# Substitutions in a minibinder against an Immunity protein 30 domain-containing protein

The target is an Immunity protein 30 domain-containing protein from Acetivibrio clariflavus.

Target sequence: MDVNTYIKDLQKNKLLRTQEECEAFDNALEKLLNYQSKEILEDLFLVFDDSAKEEEVMFGLIHFLEDYEMNTYLNGLAKSLPKMLQNAKEWVLILNKRILNSEQYRNAYAEIIKVMEEQYKKLIINLMNEIKLDNPKKFESLVNDFISKIG

Starting binder sequence: PSEEVKKMARKMKSALKLVFRKRLDHQFGIPAKEYLEAVKKPRRLLVKAEGGDPAAQLKFLRALRAVAEKYNLGEEKEAIIKRIDDLIAEVKAR

Computed backbone of the complex, before any changes:
Amino acid sequence: MDVNTYIKDLQKNKLLRTQEECEAFDNALEKLLNYQSKEILEDLFLVFDDSAKEEEVMFGLIHFLEDYEMNTYLNGLAKSLPKMLQNAKEWVLILNKRILNSEQYRNAYAEIIKVMEEQYKKLIINLMNEIKLDNPKKFESLVNDFISKIG
Amino acid sequence: PSEEVKKMARKMKSALKLVFRKRLDHQFGIPAKEYLEAVKKPRRLLVKAEGGDPAAQLKFLRALRAVAEKYNLGEEKEAIIKRIDDLIAEVKAR
Repeated sequence: MDVNTYIKDLQKNKLLRTQEECEAFDNALEKLLNYQSKEILEDLFLVFDDSAKEEEVMFGLIHFLEDYEMNTYLNGLAKSLPKMLQNAKEWVLILNKRILNSEQYRNAYAEIIKVMEEQYKKLIINLMNEIKLDNPKKFESLVNDFISKIG
Repeated sequence: PSEEVKKMARKMKSALKLVFRKRLDHQFGIPAKEYLEAVKKPRRLLVKAEGGDPAAQLKFLRALRAVAEKYNLGEEKEAIIKRIDDLIAEVKAR
């Protein structure tokens, strides 16, 4: 199987404008299920796009990425953030909210971010503050705890 | 298609998005394979249902209801299922 062919299929169809694009996107994810390697991880994160028309189809990619081992997923996300923020900020916010809602993932993410370069810490603190301000009832304590841990 | 058909199509699509936005607790735990299988059938049926055929609409709504019943939708589960049941009743009344 040519993994690069299916990565290109995801990229080509990521706007999910038609039923055909949605089916091609889902088919590519199904074909890649047996080949979830570290080498394609950044390519997968860069498939997210805020212009995508069908959220429920794009959520398939979220679940695909979350199938990865926890630290592999979290490191991949953190390292991909600068490029993802160019076109996929809303999806970045969704991914980070999902992490905040899981104590295990939240704590592992904090440990990973804590030792990263200052540029990554600044990006994540800004994102977490946006999450807090948008829904303080749900996220204020989680964000404050996370920020205190990344020091 | 008539404004009534377009309005029902929007209601059905909104219900689908509500189920899949709320279906998974968003805390990890649904394998990718399972998610992909669960979203595929209702989406295909919605395409057929948007044309206004009542039988196609019922087939879509019943498939969507089955997904909503099977998965943990949290506190909103009963409200989501009621919305689907209200749509089923609306289609049957026509």

All structures and outcomes here are computed predictions, plausible but untested by experiment.

## Design 1

With the starting binder as the reference, what does K33F do?

Prediction: Computed binding is greatly reduced. Binder K33, in helix 2, rests against target L33. An aromatic ring might seem a good partner for leucine, yet the model finds no reliable binding arrangement. Phenylalanine may be too bulky or rigid here.

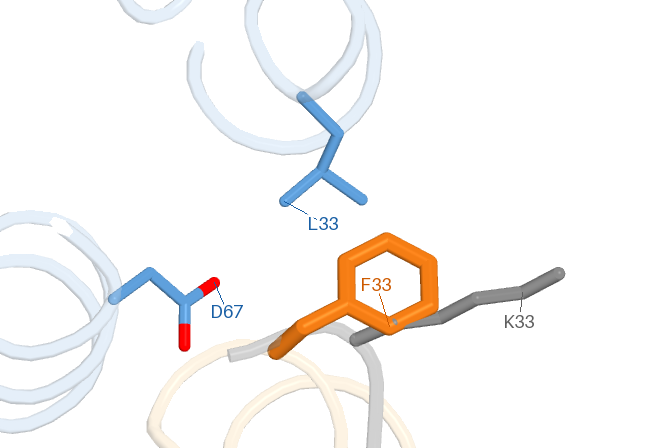
K33F on the reference pose near target L33 and D67, with the old side chain gray, the new one orange and target residues blue. Only one of the repeated predictions is pictured each time, with dashes for its possible hydrogen bonds; a bond that most other predictions lack is treated as absent in the text.

## Design 2

How does the binder respond to G29R+N72D?

Prediction: Predicted affinity increases, and this design becomes the reference. In the binder's loop, G29 has no stable contact, whereas R29 lies against target E66 and Y105 and hydrogen-bonds to Y105. Binder K22 gains target F59 and I94, while binder F28 gives up E66, R98 and Y105. Position 72 makes no lasting contact either way, so arginine is the likelier cause, though this pair cannot establish that.

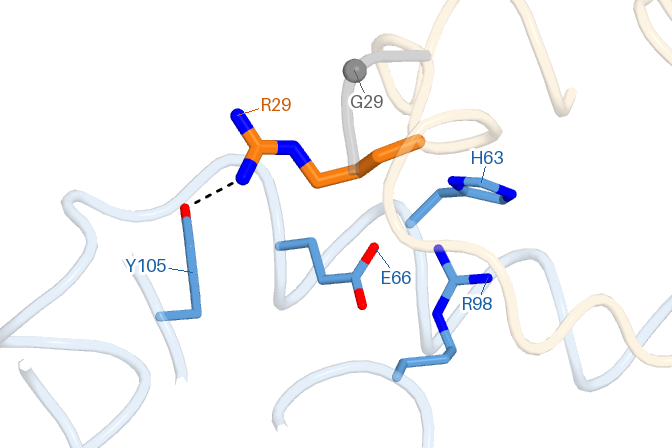
G29R with target H63, E66, R98 and Y105.

## Design 3

What follows from K13P in helix 1?

Prediction: The calculation strongly disfavors it. Binder K13 forms a salt bridge with target E54, which proline cannot replace. The binder shifts, and its L16 and F20 lose target E56. Proline lacks a backbone NH, so helix distortion may compound the loss of charge.

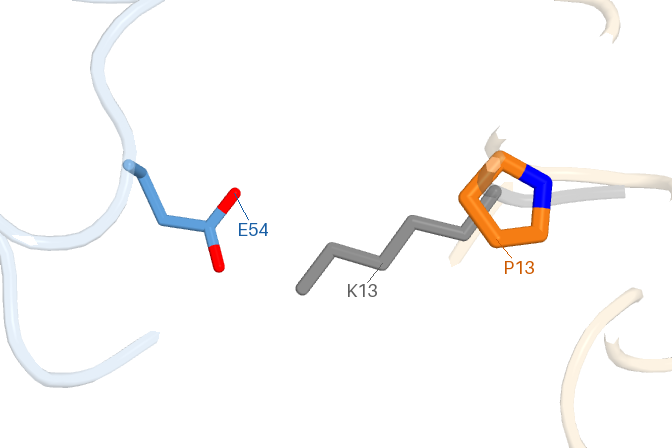
K13P with target E54.

## Design 4

How does K33P fare in helix 2?

Prediction: Predicted affinity decreases sharply. Binder K33 touches target L33, but with proline no dependable complex emerges. Neither proline nor phenylalanine preserves lysine's flexible, charged side chain, which may be what this position needs.

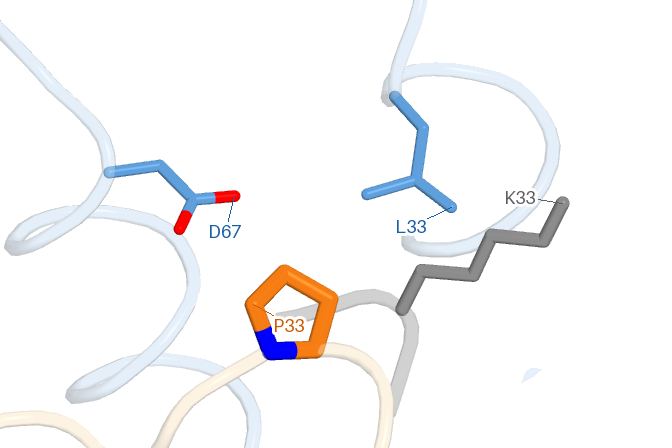
K33P on the reference pose near target L33 and D67.

## Design 5

What is the effect of A32N?

Prediction: The substitution is computed to be highly unfavorable. Binder A32, early in helix 2, nestles against target H63 and F64, and its backbone hydrogen-bonds to D67. Asparagine keeps none of these contacts, and the binder moves. The site probably lacks room for a larger side chain.

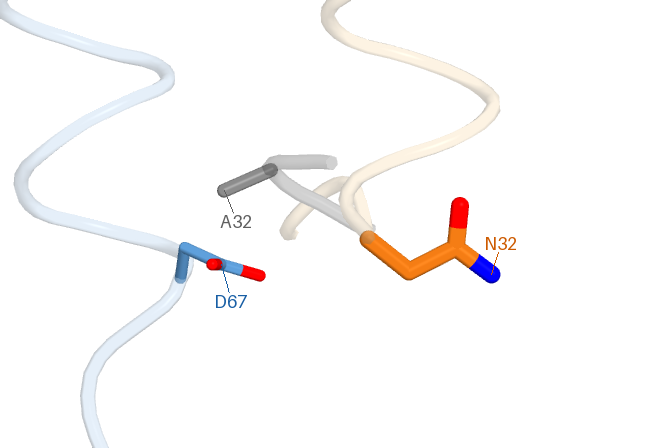
A32N near target D67, with the two binders superposed.

## Design 6

What happens with K17H in helix 1?

Prediction: Predicted binding is reduced. Binder K17 forms salt bridges with target E54 and E56, whereas the shorter, mostly neutral histidine offers only a hydrogen bond to E56. Binder R21 picks up a salt bridge with target E55, apparently without making up the difference.

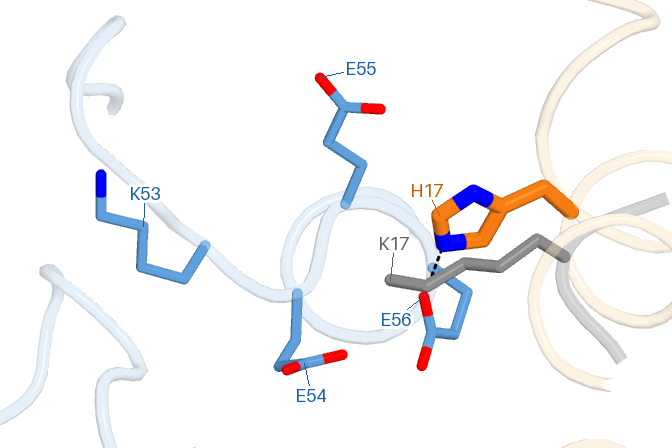
K17H with target K53, E54, E55 and E56.

## Design 7

How does I30F+R44K compare with the reference?

Prediction: Expected affinity decreases steeply. In the binder's loop, the backbone hydrogen bond from I30 to target H63 gives way to packing by F30. In helix 2, binder R44 forms a salt bridge with target E23, which K44 only grazes despite its equal charge. The binder also repositions, weakening the contacts of helix 1 with target E56. Either substitution could be responsible.

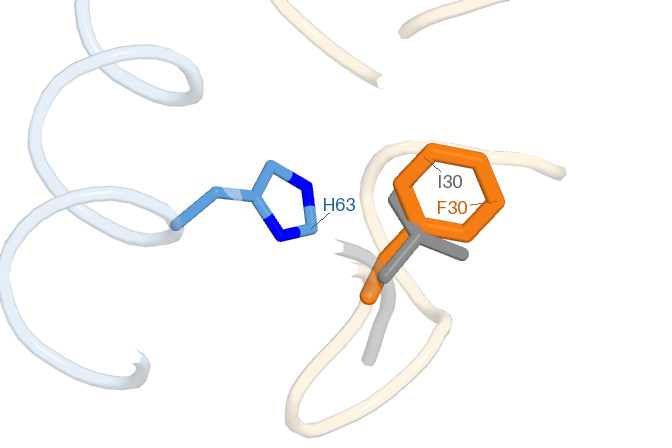
I30F with target H63.

## Design 8

What does R43I do in helix 2?

Prediction: It is heavily disfavored by the calculation. Binder R43 hydrogen-bonds to target Q19, packs against C22, E56 and V57, and forms salt bridges with E54 and E56. Short, uncharged isoleucine retains only the packing on E56. The pose changes, and binder K17 loses its salt bridges too, suggesting that R43 anchors this region.

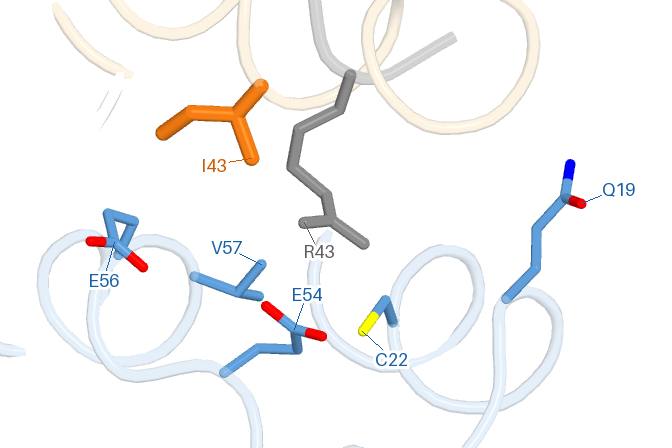
R43I with target Q19, C22, E54, E56 and V57.

## Design 9

What results from R29G, with D72 retained?

Prediction: Modelled binding is markedly reduced. Binder R29 packs against target E66 and Y105 and hydrogen-bonds to Y105, while glycine scarcely reaches E66. Binder F28 regains target E66 and R98, but binder K22 loses F59 and I94. This isolates position 29 and supports arginine as the source of the gain in design 2.

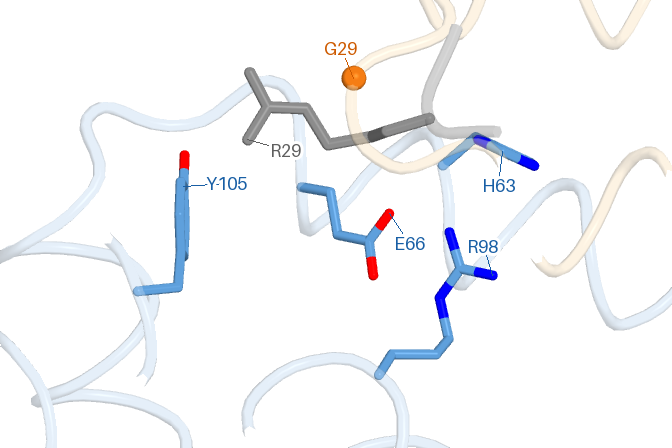
R29G with target H63, E66, R98 and Y105.

## Design 10

How does the calculation treat K17F?

Prediction: Computed affinity decreases greatly. The salt bridges from binder K17 to target E54 and E56 disappear, leaving a ring that just brushes E56. The series fits a preference for polarity: charged lysine does best, hydrogen-bonding histidine less well, and nonpolar phenylalanine worst.

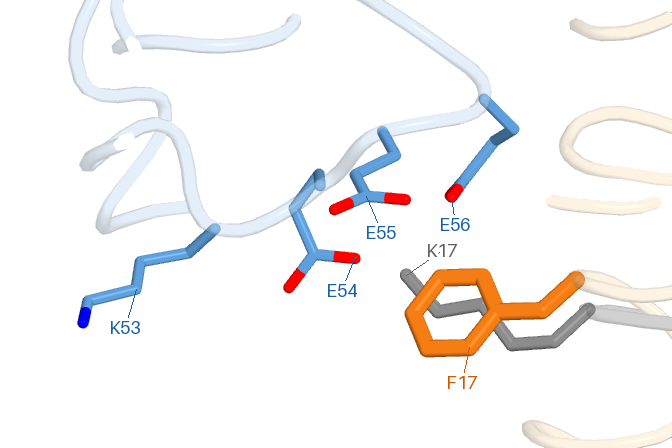
K17F with target K53, E54, E55 and E56.

## Design 11

What is the outcome of A32I+V39Y in helix 2?

Prediction: The pair is computed to be very unfavorable. In the reference, binder A32 fits against target H63 and F64, and binder V39 against E56. With both enlarged, no credible pose is found. Crowding at position 32 would agree with design 5, but tyrosine may also contribute.

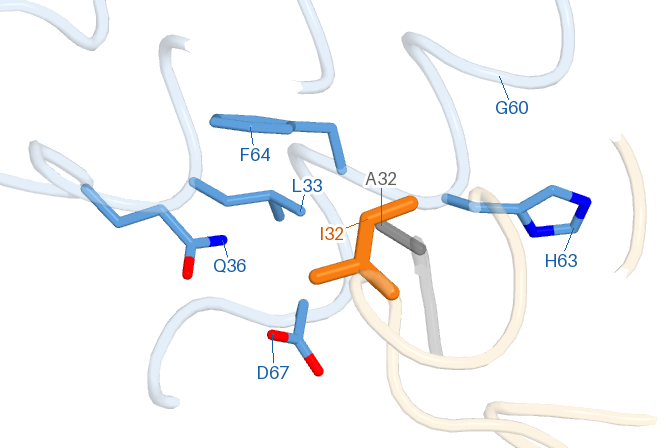
A32I on the reference pose near target L33, Q36, G60, H63, F64 and D67.

## Design 12

What changes with R43M?

Prediction: Predicted binding is much reduced. Methionine is long and flexible like binder R43, but it touches only target V57, forfeiting the hydrogen bond to Q19, the salt bridges to E54 and E56, and the remaining packing. Taken with R43I, this suggests that hydrophobic contact cannot replace arginine's charged tip.

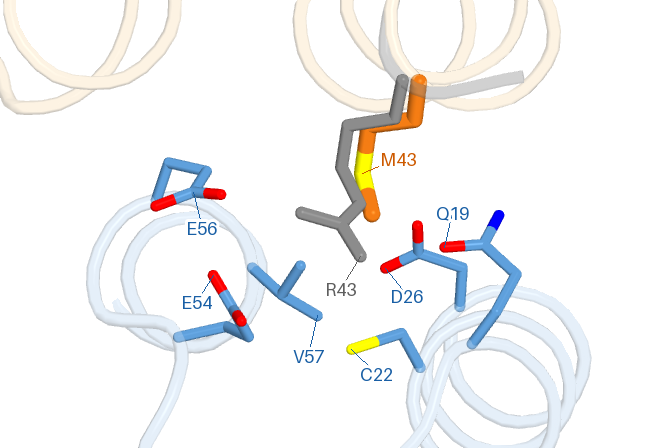
R43M with target Q19, C22, D26, E54, E56 and V57.

## Design 13

What does K40R do in helix 2?

Prediction: The calculation favors it, making this design the reference. Binder K40 forms a salt bridge with target E30 alone. Arginine keeps it and adds salt bridges to target E23 and D26, while both it and binder L36 pack against D26. Its longer reach and broad guanidinium group probably suit this cluster of acids.

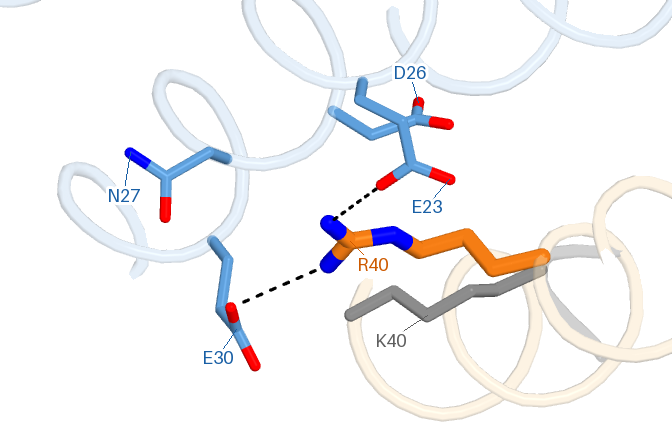
K40R with target E23, D26, N27 and E30.

## Design 14

How does R29Q+Y35L fare?

Prediction: Expected binding is severely reduced. Binder R29 hydrogen-bonds to target Y105 and the E66 backbone. Binder Y35, in helix 2, packs against target F59, G60 and H63 and hydrogen-bonds to the E56 backbone. Glutamine lacks arginine's charge, leucine lacks tyrosine's ring and hydroxyl, and no convincing complex is modelled. Their separate effects remain unknown.

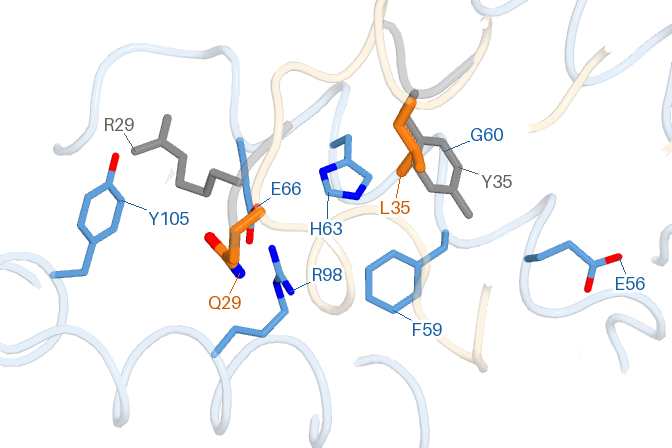
R29Q+Y35L on the reference pose near target E56, F59, G60, H63, E66, R98 and Y105.

## Design 15

What follows from R23I in helix 1?

Prediction: Predicted binding is improved, and this design becomes the reference. The backbone of binder R23 hydrogen-bonds to target R98, whereas I23 has no persistent contact. Binder L24 gains packing against target F59 and I62, and binder R21 a salt bridge to E55, while binder K22 loses F59 and I94. Contacts at position 23 do not explain the gain, which may come from this rearrangement.

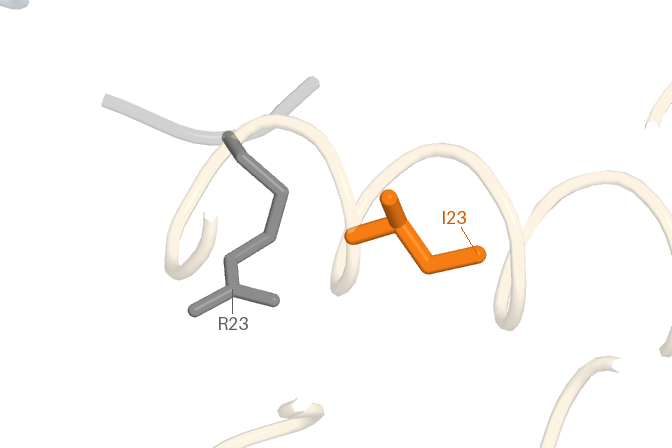
R23I with the two binders superposed and no target residue close enough to be drawn.

## What the predictions favor

The best design is design 15, carrying R23I+G29R+K40R+N72D. Its predicted binding is greatly improved over the starting binder, and its interface is modelled with confidence.

Final binder sequence: PSEEVKKMARKMKSALKLVFRKILDHQFRIPAKEYLEAVRKPRRLLVKAEGGDPAAQLKFLRALRAVAEKYDLGEEKEAIIKRIDDLIAEVKAR

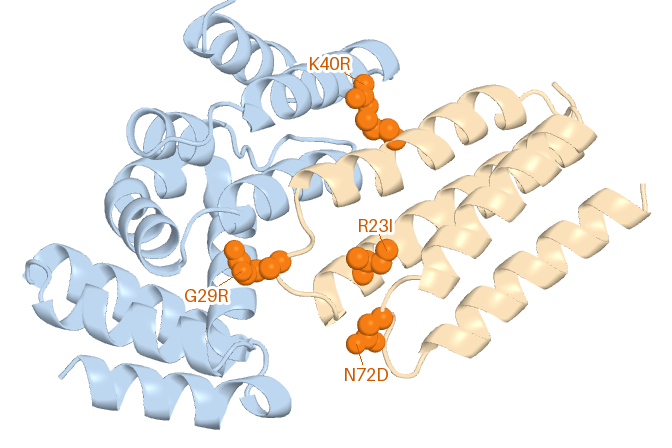
The final complex, with the target pale blue, the binder pale orange and side chains that differ from the start as orange spheres.

The predictions favor long, positively charged side chains facing the target's acidic patches. Binder K17 and R43 engage target E54 and E56, supported by binder K13 at E54. Binder R40 spans target E23, D26 and E30, doing better than lysine, and binder R29 bridges target E66 and Y105.

Between these anchors, the modelled interface rests on close packing. Binder position 32 appears to need a small residue such as alanine, and position 33 does best with lysine among the residues tried. Binder Y35 covers target F59, G60 and H63, although it is never changed alone, and the same caution applies to binder I30, V39 and R44. Isoleucine is favored at binder position 23, probably indirectly, while D72 has no demonstrated benefit.

The calculations argue against removing the positive charge at binder positions 17, 29 or 43, enlarging position 32, placing phenylalanine at position 33, or introducing proline at helical positions 13 and 33.